# Mutating a helical minibinder against an acyl-CoA-binding protein

The target is the acyl-CoA-binding protein of a Deltaproteobacteria bacterium.

Target sequence: MVLNDDFKSAAERVTQLPKRPPNDILLQLYALFKQSTVGDVTGDRPGFADFEGRAKFDAWNKLQGKSADEAKQEYISLVEKLEQDAAG

Starting binder sequence: SKEELEEVFEKVKEMGEEVAELYEELKKHGGKKELRKAKRAIYKMIRFLKENEKKITELFEKLEKEGNEEGLEKLEETLSSFDKIAFDVLMNDQ

Computed backbone of the complex, before any changes:
């Protein structure tokens, strides 16, 4: 319960960051969010020319087997790091 | 044909290497010229991948059937690296 509240709070706060995170960090946030809320990646890998879809799929696929709780904690930690970097 | 698949493989590796090189120049120098060069190479590779999706699929199947693990790893690494570079370069324009 506390972890889920902290995760939801982090997801809201990441949208309030003063600067858009770098794209590799956005991919990591995307993947952690999907693993936290959906679990292991599903569906077919996108076609060779769909680089955006493939990057997202591959980032999520790397987290296969990671528990929802682990993914939530990593998501929270990443958001907190981004908040810390923005404050500095 | 076998010769066509080999040509596709070499072209994918060549285009992927060019994209990677231009990306490194972009990261080092960060100018508008470097960005345009990287984007042009990325779009050229996207077009090639669209036009050759079926042949690339056949290439993966051929390498797998032959047990050519080195070739499979190279092809996958090249395409995955391209995906990340294209994402980084083109999605930053938003």
């Amino acid at each position: 319960m506390v972890l889920n509240d902290d995760f939801k709070s982090a997801a809201e706060r990441v949208t309030q960051l003063p600067k858009r995170p770098p794209n590799d960090i956005l991919l990591q946030l995307y993947a952690l969010f999907k693993q936290s809320t959906v679990g292991d990646v599903t569906g077919d890998r996108p076609g060779f020319a769909d680089f955006e879809g493939r990057a997202k799929f591959d980032a999520w696929n790397k987290l296969q087997g990671k528990s929802a709780d682990e993914a939530k904690q990593e998501y929270i930690s990443l958001v907190e790091k981004l908040e810390q970097d923005a404050a500095g | 044909s076998k010769e066509e698949l080999e040509e596709v493989f070499e072209k994918v590796k060549e285009m992927g290497e060019e994209v990677a090189e231009l990306y490194e120049e972009l990261k080092k120098h960060g100018g508008k010229k470097e960005l345009r060069k990287a984007k042009r190479a990325i779009y050229k590779m996207i077009r090639f991948l669209k036009e050759n999706e079926k042949k690339i699929t056949e290439l993966f199947e051929k390498l797998e059937k032959e047990g050519n693990e080195e070739g499979l790893e190279k092809l996958e690494e090249t395409l995955s690296s391209f995906d990340k570079i294209a994402f980084d370069v083109l999605m930053n324009d938003q």

All structures and effects described here are computed predictions, and none has been tested by experiment.

## N92R

Each variant is compared with its parent, the best design so far, which at first is the starting sequence. Binder N92, near the end of helix 3, hydrogen-bonds to target N23. The binder bearing N92R is predicted to engage the target about as tightly as the parent does. The N23 bond gives way to backbone hydrogen bonds linking binder M91, R92 and Q94 to target R20. The exchange appears even, and the parent is kept.

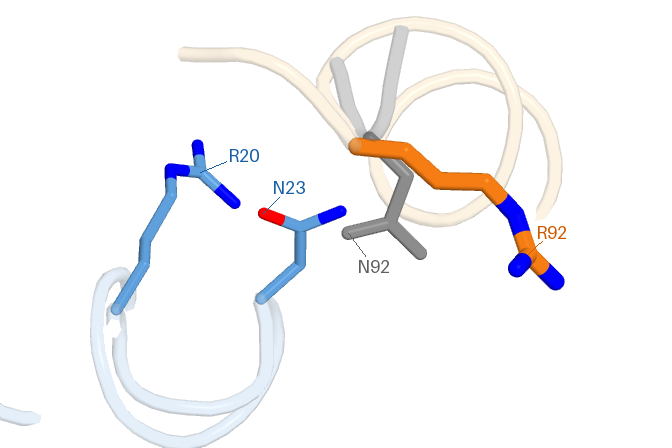
N92R near target R20 and N23, with the old side chain in gray, the new one in orange and target residues in blue. In every panel, a dashed line is a polar contact in that particular model; only those that persist from model to model count as bonds in the text.

## M15L+T57S+E76D

Binder M15 in helix 1 has no steady target contact, and T57 in helix 2 grazes target F48. E76 in helix 3 forms a salt bridge with target R45 but also lies near the negatively charged target D58.

In the model, this variant engages the target more strongly than the parent does, and it becomes the new parent. L15 and S57 behave like the residues they replace, while binder M91 gains a backbone hydrogen bond to target R20. D76, shorter by a methylene group, keeps the salt bridge and no longer approaches D58. Reduced repulsion is a plausible explanation, although the three mutations cannot be credited separately.

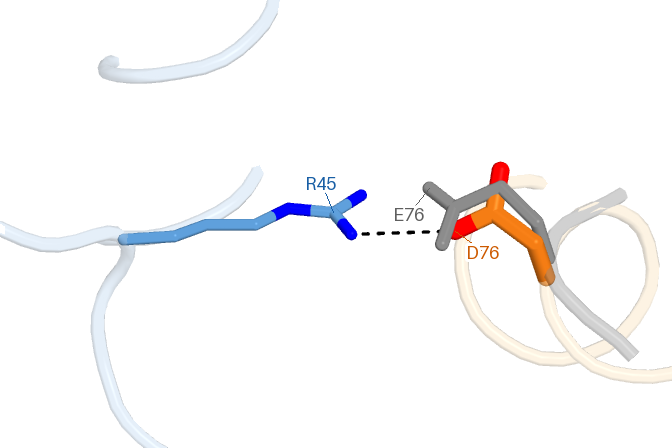
E76D on the binder, shown with target R45.

## E53D

Binder E53, in helix 2, brushes target G47 and F48. With E53D, predicted binding is flat against the parent. The shorter acid reaches only F48, again lightly, suggesting that the contact with G47 contributes little. E53 stays.

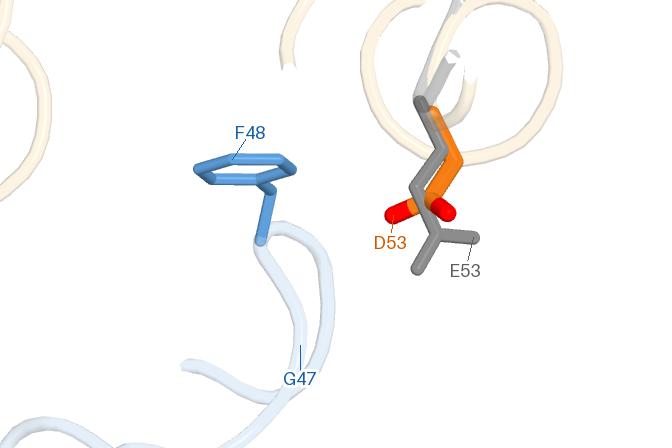
E53D beside target G47 and F48.

## L49V+K50E+S57Y

All three positions lie in binder helix 2. L49 packs against F48 and A49 in a target loop, K50 rests on A49, and S57 grazes F48. Once L49V+K50E+S57Y is in the sequence, affinity is expected to be far lower, so the parent stands.

Y57 now packs against F48, but V49 loses A49 and E50 only skims it. Binder M91 also leaves target F51. The looser fit around the loop may outweigh anything the tyrosine adds, though each mutation's share is unknown.

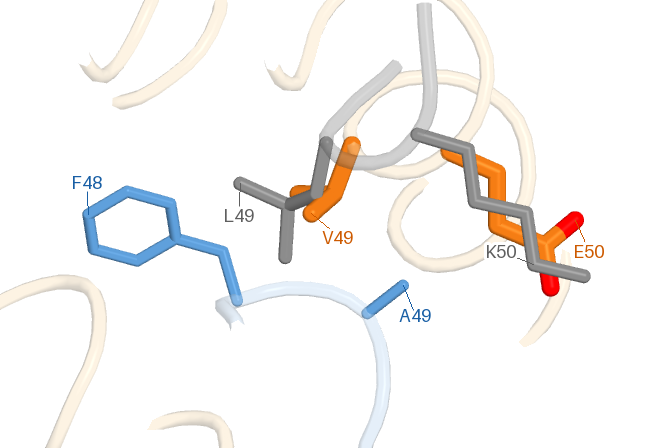
L49V and K50E with target F48 and A49.

## D76A

Binder D76 supplies the salt bridge to target R45. Should D76A be made, recognition of the target is predicted to deteriorate. Alanine makes no steady contact, and the hydrogen bond from binder S80 to R45 disappears too. The carboxylate probably both attracts the arginine and positions it for the serine, one helical turn away. D76 is retained.

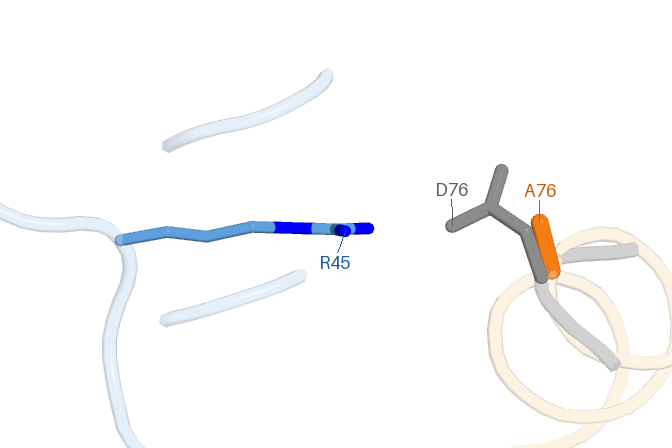
D76A shown with target R45.

## D83A

Binder D83, in helix 3, packs against target F51 and R54 and forms a salt bridge with R54, although it sits near the like charge of target D58. The binder bearing D83A is predicted to engage the target far less tightly than the parent does. Alanine keeps only the F51 contact. Pairing with R54 seems to be worth much more than relief from D58, and the aspartate stays.

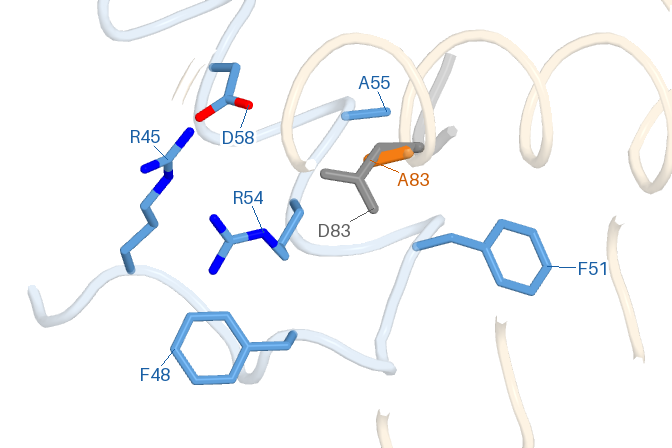
D83A among target residues including F51, R54 and D58.

## H29K

Binder H29 lies in helix 1 and makes no lasting contact with the target. The H29K variant is computed to engage the target about as strongly as the parent does. Lysine finds no partner either, which probably explains the result, and it is not carried forward.

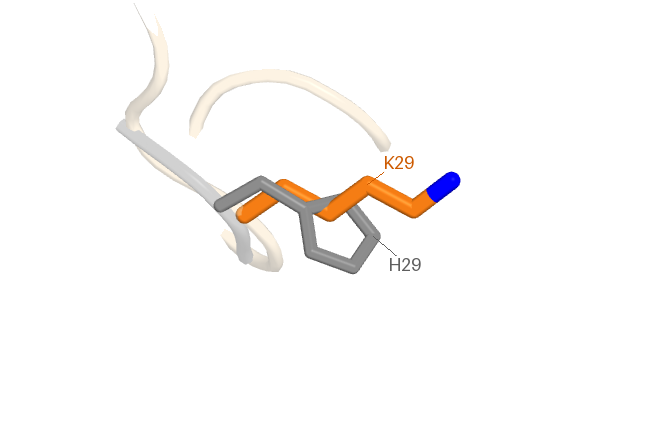
H29K on the binder, with no target residue close enough to draw.

## T78S

Binder T78 belongs to helix 3 but has no steady target contact. T78S leaves modelled binding level with that of the parent. Serine also stays out of the interface, so the lost methyl group appears unimportant to recognition. The parent is unchanged.

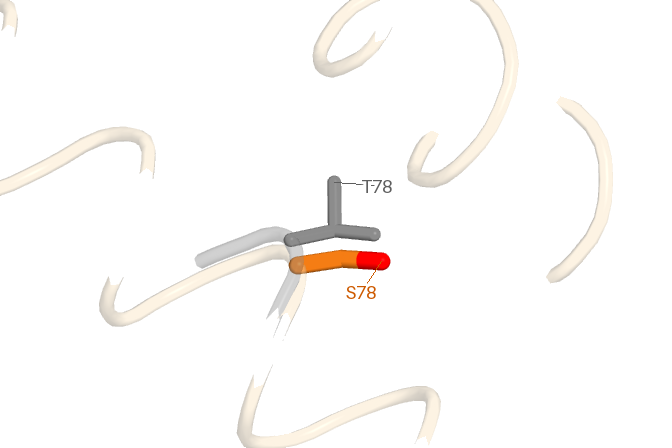
T78S on the binder, with no target residue within drawing range.

## N92S

In the current parent, binder N92 hydrogen-bonds to target R20 and packs against target N23. With N92S in the sequence, affinity is expected to be essentially unchanged. Serine hydrogen-bonds to N23 instead, so one small polar side chain seems able to substitute for another here. N92 remains.

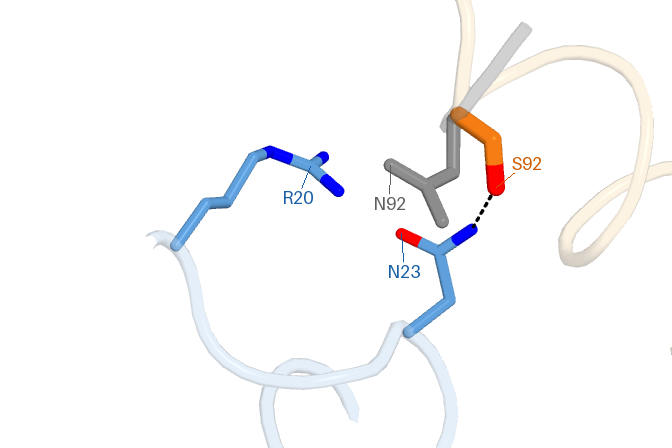
N92S near target R20 and N23.

## E69I+S80V+F87Y

In binder helix 3, E69 has no steady target contact, S80 hydrogen-bonds to target R45, and F87 lies across target N23, L27, E52, A55 and K56. If these three mutations are made, predicted recognition deteriorates, and they are not adopted.

I69 stays clear of the target. V80, lacking a hydroxyl, merely brushes target R45 and D58, while Y87 keeps the ring's contacts except K56. The missing hydrogen bond is a reasonable suspect, but the more polar ring could also contribute.

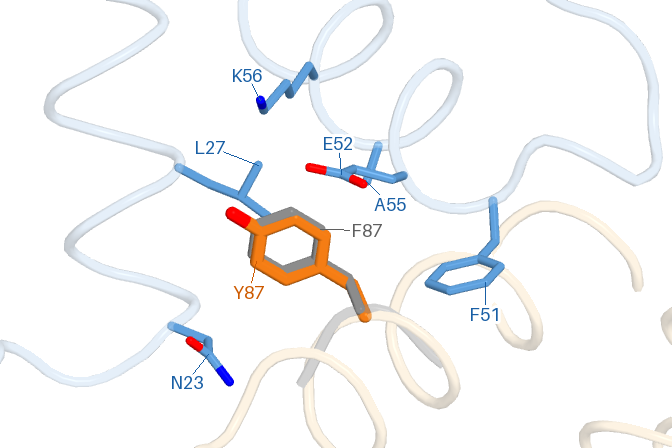
F87Y with target N23, L27, F51, E52, A55 and K56.

## E21K

E21K reverses a charge in binder helix 1, where the glutamate has no regular partner on the target. The binder bearing it is predicted to hold the target about as tightly as the parent does. K21 likewise makes no steady contact and is presumably too distant for its charge to matter. E21 is kept.

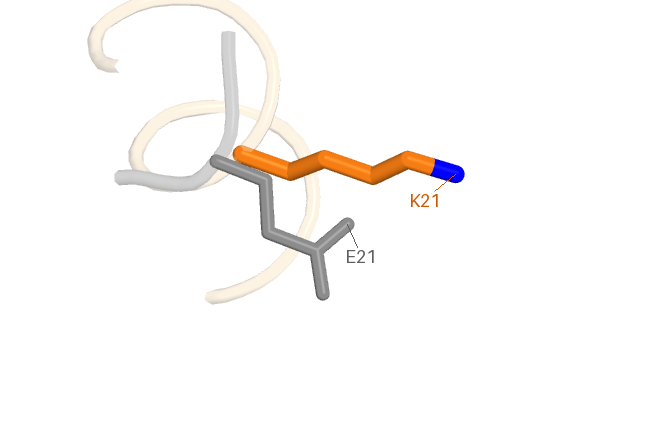
E21K on the binder, with no target residue near enough to appear.

## L49V

Here binder L49, which packs against target F48 and A49, is mutated alone. In the model, the L49V variant engages the target less strongly than the parent does and is set aside.

Valine retains F48 but loses A49, probably because it is shorter, and a new backbone hydrogen bond between binder F87 and target N23 does not compensate. The decline is smaller than for L49V+K50E+S57Y, suggesting that K50E, S57Y or both add to the cost in that variant.

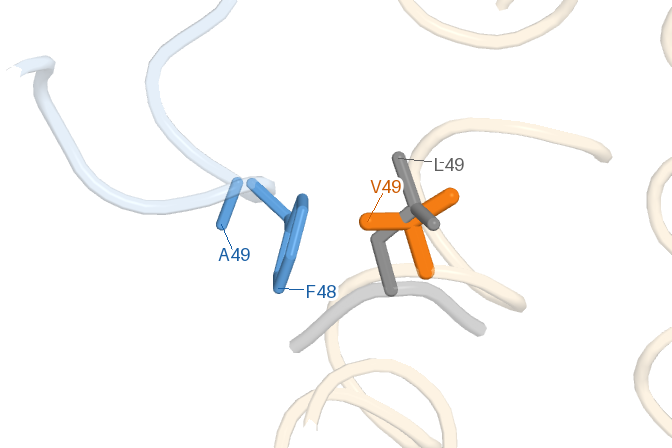
L49V beside target F48 and A49.

## L49F

L49F places an aromatic ring where the binder's leucine meets target F48 and A49. Predicted binding is down relative to the parent. Phenylalanine reaches both residues, but binder D83 loses its packing against target F51, perhaps because the bulkier ring shifts the fit. Since smaller and larger hydrophobic residues both fare worse, this site appears to select for shape. Leucine stays.

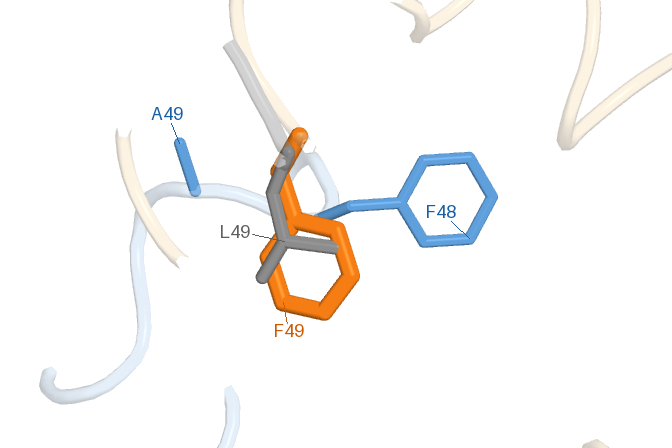
L49F beside target F48 and A49.

## I46V+L49I+S57N

In binder helix 2, I46 packs against target F51, L49 meets target F48 and A49, and S57 lightly touches F48. Once I46V+L49I+S57N is introduced, computed affinity is much lower, and the parent is retained.

Each new residue keeps its predecessor's partners, so these contacts alone do not explain the drop, although binder M91 does lose F51. Shortening one side chain and moving the branch point of another may disturb the packing, but no single mutation can be blamed.

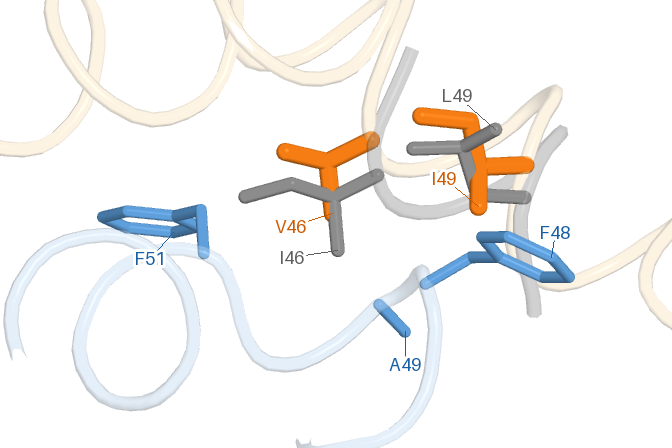
L49I and I46V with target F48, A49 and F51.

## I46V+L49D+E53W

Binder I46 and L49 provide nonpolar packing for target F51, F48 and A49, while binder E53 skims target G47 and F48. Should I46V+L49D+E53W be made, recognition is predicted to deteriorate sharply, so the parent stands.

The variant cannot be placed reliably on the target, leaving its contacts unknown. Burying a charged aspartate in leucine's nonpolar site would probably be costly, although the smaller valine and bulky tryptophan may also play a part.

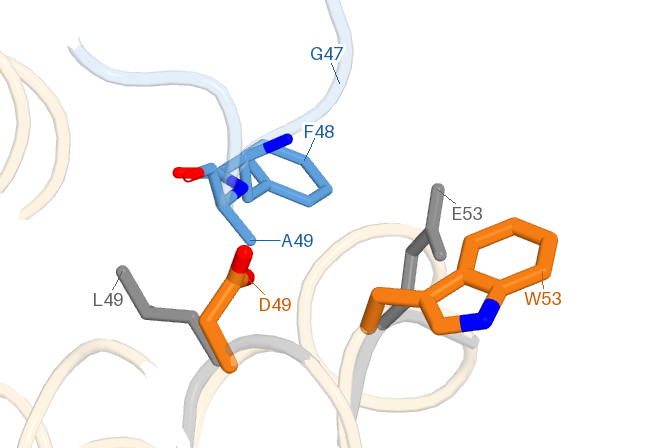
L49D and E53W near target G47, F48 and A49, with the variant laid onto the parent's pose.

## N92R in the M15L+T57S+E76D background

N92R is now made in a parent whose N92 hydrogen-bonds to target R20 and rests against target N23. The resulting binder is again predicted to engage the target about as tightly as its parent does. Arginine only grazes both residues and is not adopted. Together with N92S, this suggests that the particular contacts at this position matter little.

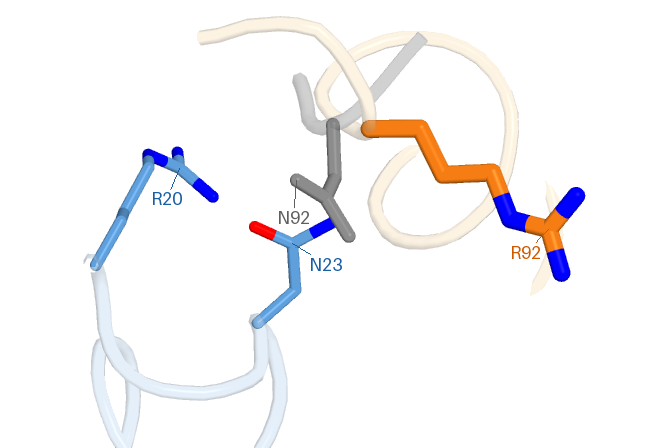
N92R shown with target R20 and N23.

## D76Y+L79M+L90M

Along binder helix 3, D76 pairs with target R45, L79 packs against target F48, and L90 packs against target F51. The D76Y+L79M+L90M variant is computed to engage the target far less strongly than the parent does and is dropped.

Both methionines keep the leucines' partners, but Y76 only brushes R45, and binder S80 loses its hydrogen bond to that arginine. As with D76A, losing the acid probably contributes. The larger penalty here could come from tyrosine's bulk or the more flexible methionines.

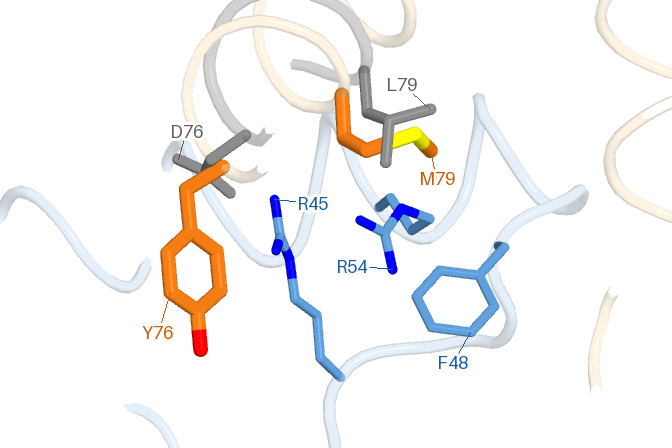
L79M and D76Y with target R45, F48 and R54.

## I56G

Binder I56, in helix 2, packs against target F48. With I56G, predicted binding falls far below that of the parent. Glycine scarcely reaches F48, and other contacts rearrange: binder M91 leaves target F51, binder F82 meets it, and binder F87 gains a backbone hydrogen bond to target N23. Removing the side chain probably opens a gap beside F48, and glycine may also weaken the helix. I56 is kept.

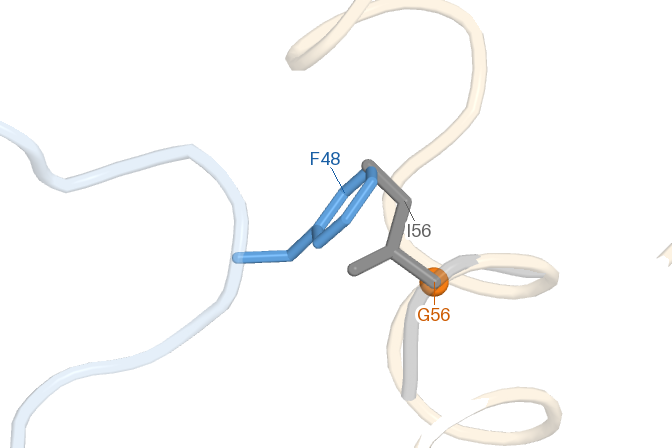
I56G beside target F48, with the parent laid onto the variant's pose.

## K84L

Binder K84, in helix 3, has no steady target contact in the parent, although in the starting design it lies near the like charge of target K62. Once K84L is in the sequence, affinity is expected to be higher, and the mutation is carried forward.

Leucine lightly touches target L27 and A55, which binder F87 also contacts. It may extend this nonpolar patch while removing an unhelpful positive charge, but such light contacts leave the explanation tentative.

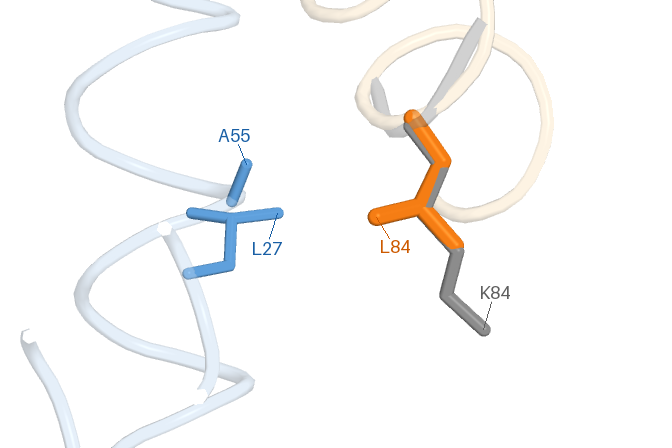
K84L with target L27 and A55.

## M15L+T57S+E76D+K84L and what the target favors

The best design overall carries these four mutations. It is predicted to bind better than the starting design, and its interface is modelled with confidence.

Final binder sequence: SKEELEEVFEKVKELGEEVAELYEELKKHGGKKELRKAKRAIYKMIRFLKENEKKISELFEKLEKEGNEEGLEKLDETLSSFDLIAFDVLMNDQ

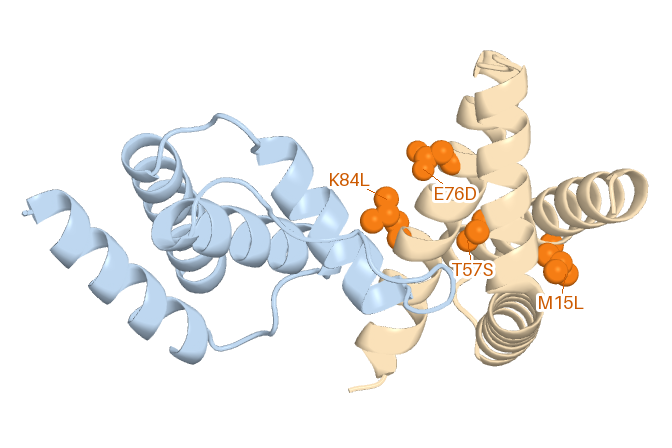
The final complex, with the target in pale blue, the binder in pale orange and the side chains that differ from the start as orange spheres.

The predictions favor a closely fitted hydrophobic surface around target F48, A49 and F51. Binder L49, I56, F60 and L79 surround F48, binder L49 and K50 cover A49, and binder I46, A86, L90 and M91 meet F51. Single mutations support leucine at 49 over valine or phenylalanine, and isoleucine at 56 over glycine. The case for the other residues rests on modelled contacts and, for some, combined mutations. Nearby, binder F87 spans target N23, L27, E52 and A55, and leucine is favored over lysine at binder position 84.

The predictions also favor acidic partners for the target's arginines: binder D83 for R54, and binder D76, accompanied by the S80 hydroxyl, for R45. The changes tried at binder positions 21, 29, 78 and 92, like E53D, make little difference. The changes to avoid, according to the models, are removing either aspartate, stripping away the side chain at 56, or altering the size and shape of the leucine at 49.